A binder for this site had to reconcile two kinds of chemistry: hydrophobic side chains and exposed backbone along helices and a strand, and the lysines, arginines and glutamates scattered among them. The target was an AbrB/MazE/SpoVT family DNA-binding domain-containing protein from TACK group archaea, possibly a single domain of it, and the binder was a nanobody. Every structure and every effect on binding described here was predicted by computation, not measured.

Target sequence: MREIPVRKVEKTIRIPKDINEKIKALGLKKEIKYMRKELIDCPLYKREVSPIYCLVCPYFLRRIKGVIHCKYDG

Starting nanobody, numbered sequentially along the chain: QVQLVESGGGLVQAGDSLRLACAASGITDSIDRMGWFRQAPGKEREYIARIRIGSGRTYYADSVKGRYTISRDNAKNTAYLQMNSLKPEDTANYYCAAVVIDPDDTSLDLEYYWGQGTQVTVSS

Folding the sequences together gives this model.
Amino acid sequence: MREIPVRKVEKTIRIPKDINEKIKALGLKKEIKYMRKELIDCPLYKREVSPIYCLVCPYFLRRIKGVIHCKYDG
Amino acid sequence: QVQLVESGGGLVQAGDSLRLACAASGITDSIDRMGWFRQAPGKEREYIARIRIGSGRTYYADSVKGRYTISRDNAKNTAYLQMNSLKPEDTANYYCAAVVIDPDDTSLDLEYYWGQGTQVTVSS
């Protein structure tokens, strides 16, 4: 399990349409409002992405006090 | 902190009905919503139904809308999925899921819990 810290940034991070649709299905639109100006270093995508990607990722376990717990091990 | 156990799967014929149950145990008073995914062999998992515990508001994927009904018995901490007019393409492993959300908005804490799955097979 990895612990991935969330960073706050100045700019709103754009979220792909397919991810937004999955968030809507999960009923998490209210919860992600605070995540639109956040980034993480994702070991799966090997780049910075919004932590909103984690909420629809099969490797996501939890977000606790600004830290993503992720079970990706590659 | 939360355990989910599914039941009610099985082998049925096209047109039949089944009722799945998902019993939650542990620290269940923080569960914000419960829902169902399904995954057929070789396919991505599909989020098919959800119920918000507080409001009772529901969501259904287009593939099951009108045929499936999600409900909850709060006294038993159990969510149900009534599946009617089953089709062979509904064949899948069905997983219950729960989302626990900490009401402290400053941290935005949340955690996902999953059941073990229950198989539904619909023969033609």

In the starting model, the binder's Arg33, Tyr47, Arg50 and Tyr59 gathered around target residues Ala25 to Leu28, where a helix gave way to a loop. In CDR3, Ile101 and Leu108 lay against the next target helix, while residues 109 to 112 followed the target strand from Leu61 to Ile64. Each candidate was built on the best design so far, called the parent, and all replacements were in the binder.

Against the starting design, R33H with L108I was predicted to give a better binder, which became the parent. In CDR1, His33 kept the arginine's hydrogen bond to the backbone of target Gly27 but gave up the one to Leu26 and the salt bridge to Glu31. In CDR3, Ile108 still packed against target Glu31 and Tyr34, left Met35, and gained a backbone hydrogen bond to Arg63. The binder's Tyr47 and Arg52 also found backbone partners in target Ala25 and Gly27. Better backbone pairing may have outweighed the losses, though neither replacement could be credited alone.

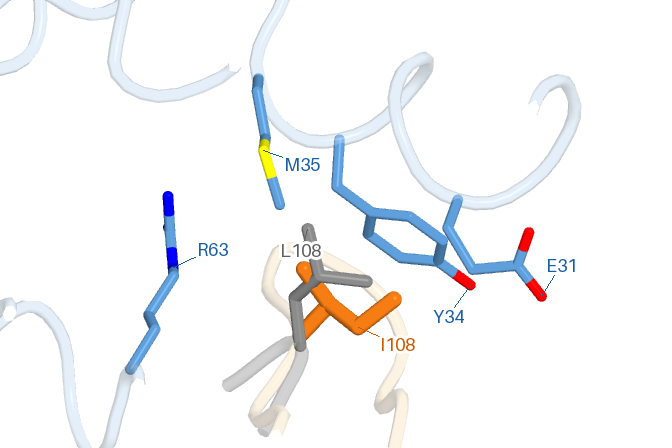
L108I beside target Glu31, Tyr34, Met35 and Arg63, with the old side chain in gray, the new one in orange and target residues in blue. Only one of the repeated predictions is pictured each time, with dashes for its possible hydrogen bonds; the discussion ignores those that don't recur across predictions.

The next candidate carried R52Y, I108G and L110F, and was predicted to bind far more loosely than the parent. No reliable pose emerged, so only the old contacts offered clues. Arg52 in CDR2 had bonded to target Gly27 and paired with Glu31, Ile108 had covered Tyr34, and Leu110 in CDR3 had rested on Leu55. Losing a charge, stripping away a hydrophobic side chain or crowding the strand with a ring could each have contributed.

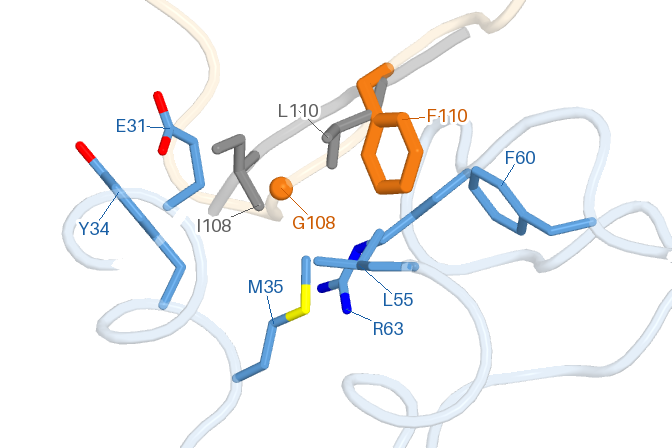
L110F and I108G laid onto the parent's pose, near target Glu31, Tyr34, Met35, Leu55, Phe60 and Arg63.

With D105Y and L110N engineered into CDR3, the target was expected to find the binder a much looser partner. This complex could not be modelled with confidence either. Asp105 had only grazed target Tyr34, whereas Leu110 had packed on Leu55 and paired backbones with Arg63. Asparagine is close to leucine in size but polar, so it plausibly suited that hydrophobic spot poorly, although the change at 105 may have mattered too.

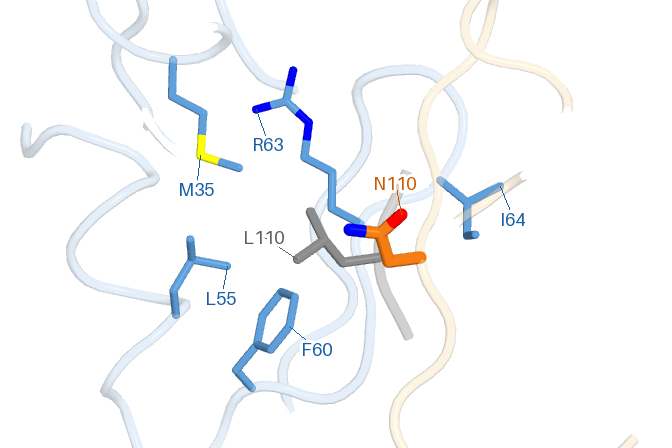
L110N laid onto the parent's pose, among target Met35, Leu55, Phe60, Arg63 and Ile64.

Relative to the parent, S107D alone was predicted to make a better binder, and it was carried forward. The CDR3 serine had scarcely reached target Tyr34 and Arg63. The aspartate formed a salt bridge with Arg63 and hydrogen bonded to the backbone of Gly66. It also came close to the like charge of target Glu38, but the new attractions apparently outweighed that repulsion.

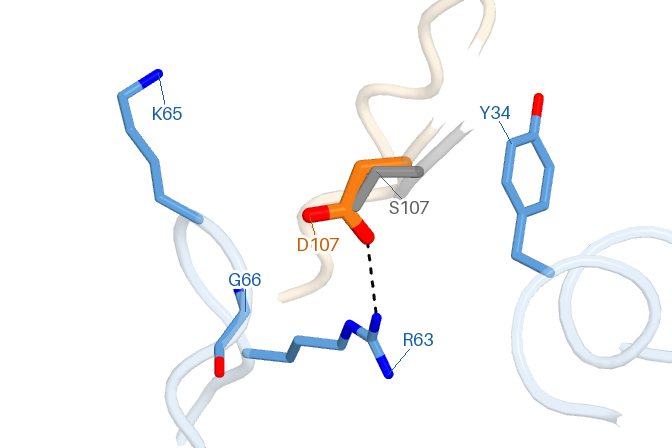
S107D with target Tyr34, Arg63, Lys65 and Gly66.

Pairing I108L with D109Y produced a candidate computed to bind much more loosely than the parent. Leu108 actually touched more of the target, adding packing on Met35 and Arg63. Tyr109 still lay against target Ile64 but lacked the aspartate's hydrogen bond to the Lys65 backbone, and the binder's Pro103 and Asp104 lost their hold on Tyr34. The extra packing seemed a poor exchange for those contacts.

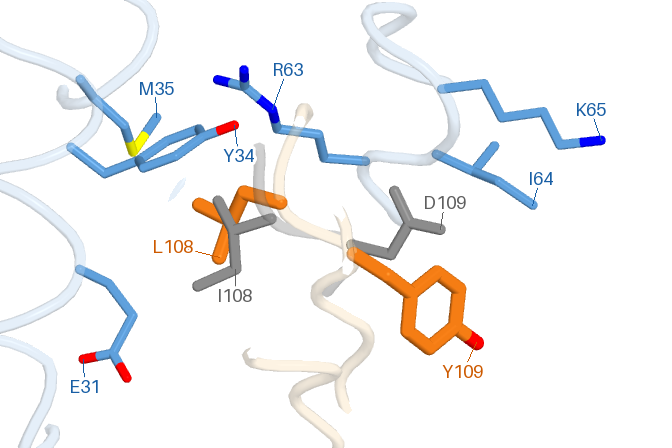
I108L and D109Y near target Glu31, Tyr34, Met35, Arg63, Ile64 and Lys65.

Introducing D104N and I108F into CDR3 was expected to give the target a looser partner. Residue 104 lost its backbone hydrogen bond to target Tyr34. Phe108 packed against Tyr34, Met35 and Arg63, but without the isoleucine's contact with Glu31 or its backbone bond to Arg63. The binder's Pro103 and Tyr112 also slipped off target Tyr34 and Leu55, respectively, suggesting that the loop had been displaced.

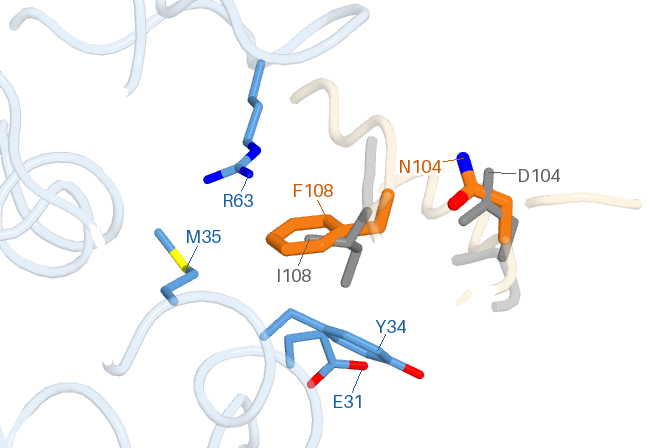
I108F and D104N with target Glu31, Tyr34, Met35 and Arg63.

Measured against the parent's model, H33F, D105R and T106K together were predicted to leave a far poorer binder. Phe33 packed on target Leu28, which the histidine only brushed in this parent. In CDR3, Arg105 made no lasting contact and Lys106 stayed peripheral. Meanwhile the binder's Ile101 moved from target Glu31 to Leu28, and Pro103 and Asp104 let go of Tyr34. A new hydrophobic contact evidently did not compensate for a disturbed loop.

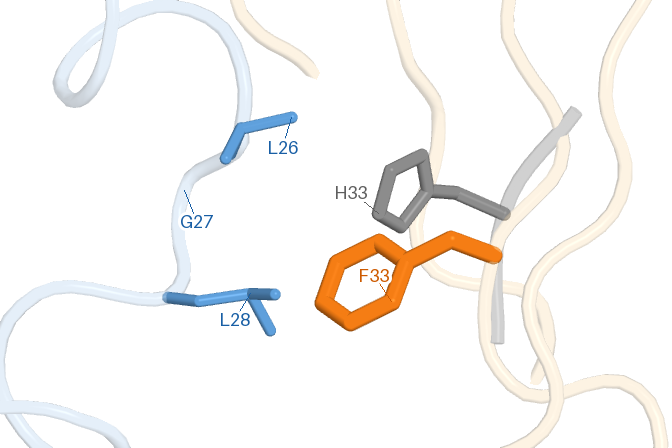
H33F beside target Leu26, Gly27 and Leu28.

The candidate combining R52L, P103E and D105R was modelled as a looser binder than the parent. Glu103 in CDR3 kept the proline's packing on target Tyr34 and added a hydrogen bond to it, along with a salt bridge to Lys30. However, Leu52 could not reproduce the arginine's bond to the target Gly27 backbone, and Arg105 remained marginal. Any benefit from the glutamate may have been masked by its companions.

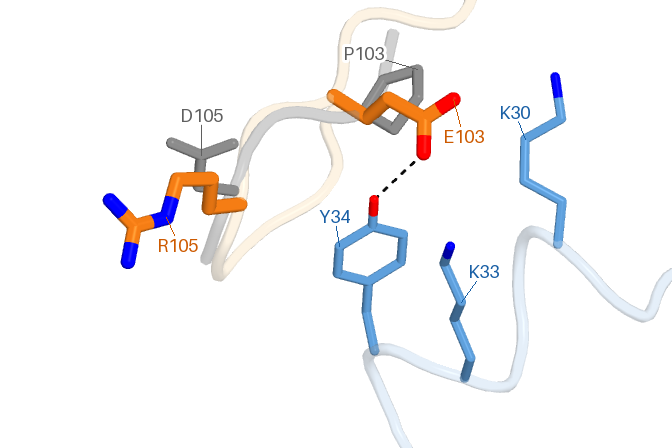
P103E and D105R with target Lys30, Lys33 and Tyr34.

With only D105R introduced, the target was predicted to find the binder a looser partner. The aspartate had just skimmed target Tyr34 and the arginine had no consistent contact, so direct interactions did not explain the result. Reversing the charge may have been unfavorable near a lysine-rich target, or may have altered the loop's shape.

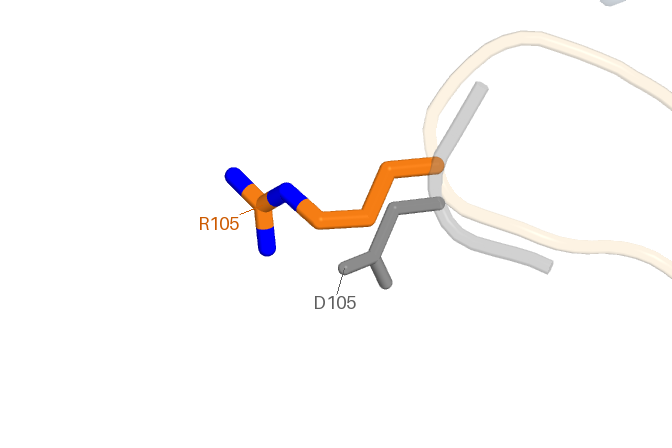
D105R, with no target residue close enough to be drawn.

Compared with the parent, R50W and I108K were predicted to leave a much poorer binder, for which no dependable pose was found. Arg50 in CDR2 had hydrogen bonded to the backbone of target Ala25 and Leu26, a role for which a rigid tryptophan is less well equipped. Lys108 put a positive charge where isoleucine had packed on target Glu31 and Tyr34, close to Arg63. Either could have upset the fit.

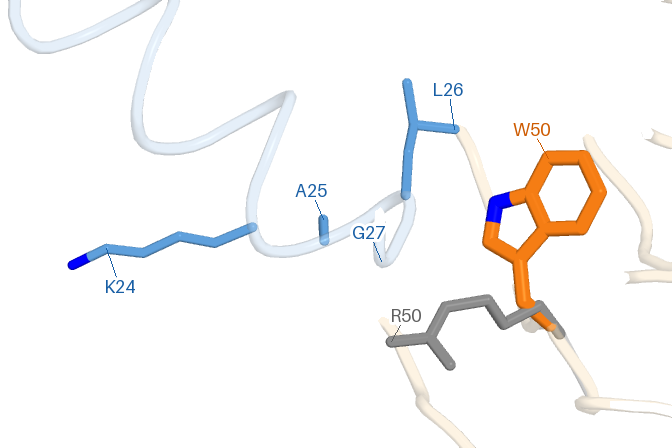
R50W laid onto the parent's pose, beside target Lys24, Ala25, Leu26 and Gly27.

A candidate bearing Y59V, D107H and I108V was computed to bind far more loosely than the parent. Val59 in CDR2 packed on target Lys22, Ala25 and Leu26, where the tyrosine had made only glancing contact. But His107 lost the bonds to target Arg63 and Gly66, and the shorter Val108 hardly reached Glu31 or Tyr34. The gain in CDR2 apparently could not offset a loosened CDR3.

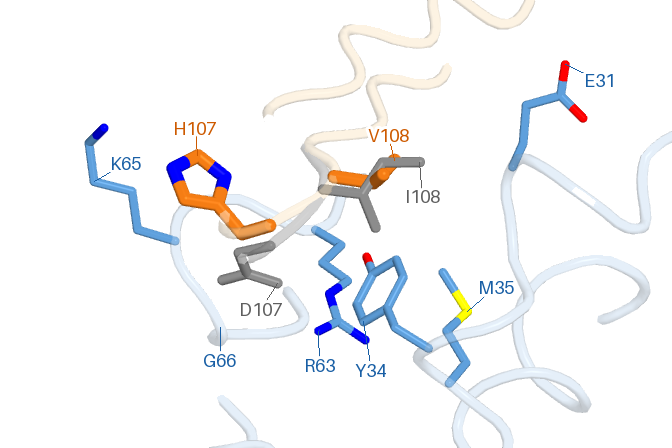
I108V and D107H near target Glu31, Tyr34, Met35, Arg63, Lys65 and Gly66.

Building in Y59F, I101H and E111Q was expected to give the target a much looser partner. Phe59 settled against target Leu26 and Gly27, and His101 added a hydrogen bond to Glu31 while retaining the packing there. On the strand, Gln111 reduced the salt bridge with target Arg62 to a neutral hydrogen bond, and the binder's Tyr112 came off Leu55. The lost charge pair was a plausible cause, but was not tested alone.

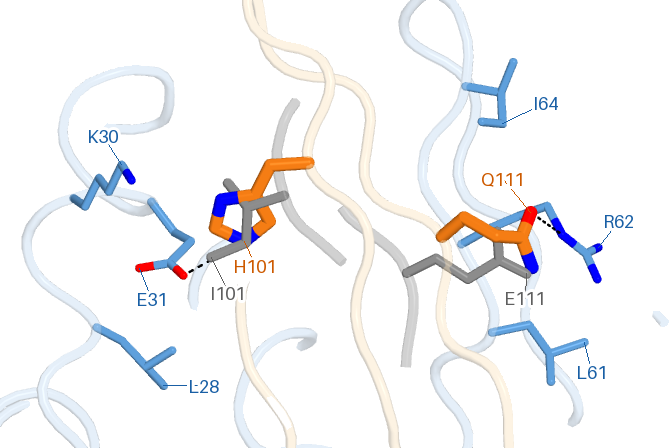
E111Q and I101H with target Leu28, Lys30, Glu31, Leu61, Arg62 and Ile64.

Set against the parent, Y59R with D107F was predicted to yield a far poorer binder. Arg59 reached the backbone of target Lys24. Phe107 packed on target Val6, Lys8, Glu38 and Gly66, but forfeited the salt bridge to Arg63, while the binder's Pro103 and Asp104 again left Tyr34. As with histidine, a ring at 107 seemed no substitute for a carboxylate.

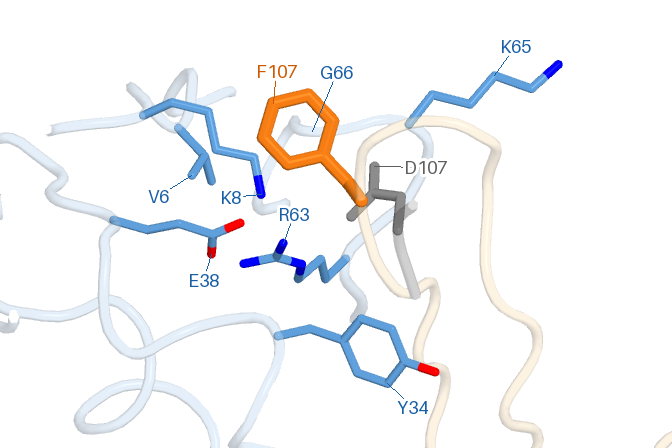
D107F among target Val6, Lys8, Tyr34, Glu38, Arg63, Lys65 and Gly66.

The candidate with R52G, T106V and D109S was modelled as a much looser binder than the parent. Ser109 preserved the aspartate's contacts with target Ile64 and Lys65, and Val106 gained a backbone hydrogen bond to Tyr34 as Pro103 and Asp104 lost their contacts there. Gly52 no longer bonded to target Gly27. That loss, a rearranged CDR3 or the removal of negative charge beside target Lys65 might have been responsible.

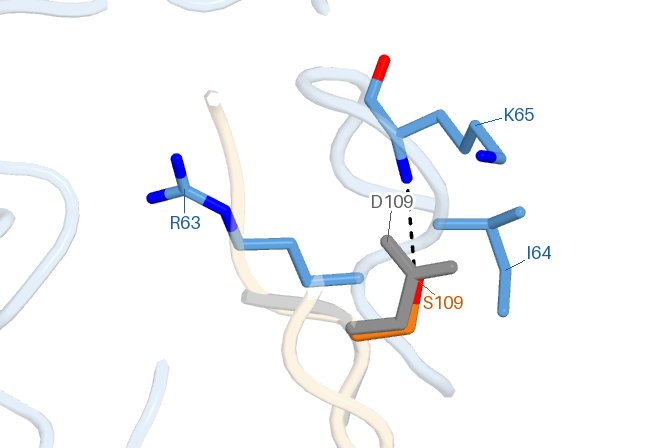
D109S beside target Arg63, Ile64 and Lys65.

With D29S, P103E and T106K in place, the target was predicted to find the binder a tighter partner, and this candidate became the parent. Glu103 again hydrogen bonded to target Tyr34 while packing against it. Position 29 in CDR1 stayed clear of the target, Lys106 only brushed Lys8 and Tyr34 as the threonine had, and Asp107 lost its bond to target Gly66. The glutamate offered the most visible explanation, though its effect was not isolated.

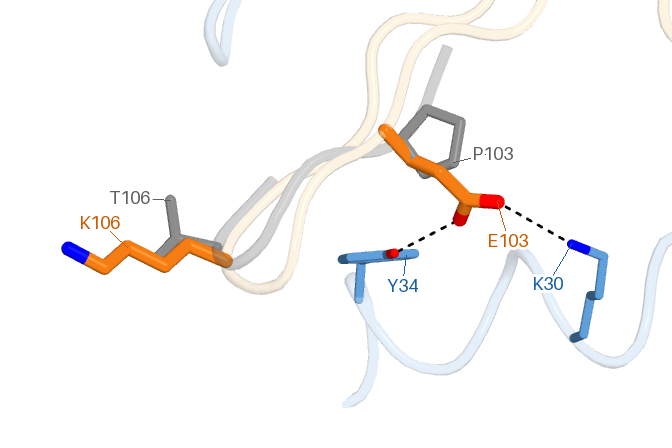
P103E and T106K with target Lys30 and Tyr34.

Against this new parent, R50G and D107G were predicted to leave a far poorer binder. Gly50 gave up the arginine's packing and hydrogen bond at target Leu26, and Gly107 gave up the salt bridge to Arg63. Escaping the repulsion from target Glu38 apparently did little to repay these losses, and the glycines may also have made the binder more flexible.

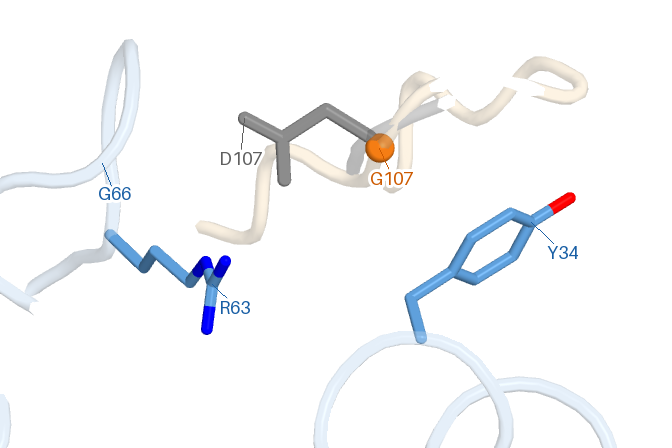
D107G near target Tyr34, Arg63 and Gly66.

The best design overall carried D29S, R33H, P103E, T106K, S107D and L108I. It had a confidently modelled interface and was predicted to bind far better than the starting nanobody.

Final sequence: QVQLVESGGGLVQAGDSLRLACAASGITSSIDHMGWFRQAPGKEREYIARIRIGSGRTYYADSVKGRYTISRDNAKNTAYLQMNSLKPEDTANYYCAAVVIDEDDKDIDLEYYWGQGTQVTVSS

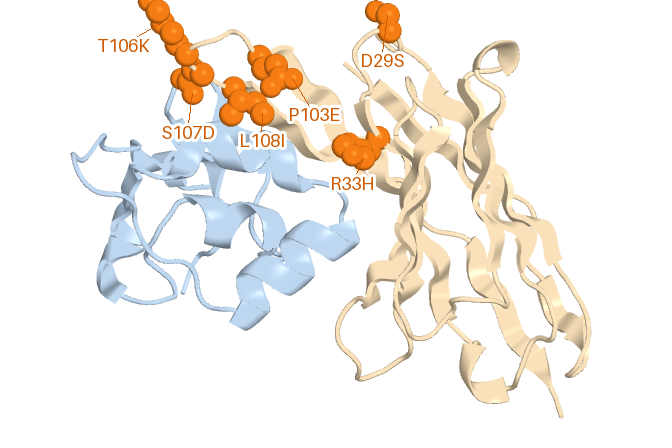
The whole final complex, with the target in pale blue, the binder in pale orange and side chains that differ from the start as orange spheres.

Taken together, the predictions favored a CDR3 that paired backbones with the target strand and met its arginines with carboxylates: Asp107 for Arg63, the clearest single gain, and Glu111 for Arg62. They favored hydrophobic packing from the binder's Ile108 on target Glu31 and Tyr34, and from Leu110 and Tyr112 on Leu55 and Phe60. Small polar Asp109 served the target Lys65 backbone, while Glu103 and the backbone of Asp104 held Tyr34. At the other patch, the favored design offered hydrogen-bond donors, from Tyr47, Arg50, Arg52 and His33, to the target backbone between Ala25 and Gly27.

The predictions argued against arginine at binder position 105 and, less directly because those replacements came in combinations, against removing the arginines at 50 and 52, the negative charges at 107, 109 and 111, or the aliphatic side chains at 108 and 110. Added packing was repeatedly not enough when CDR3 lost its polar contacts or its seat on target Tyr34.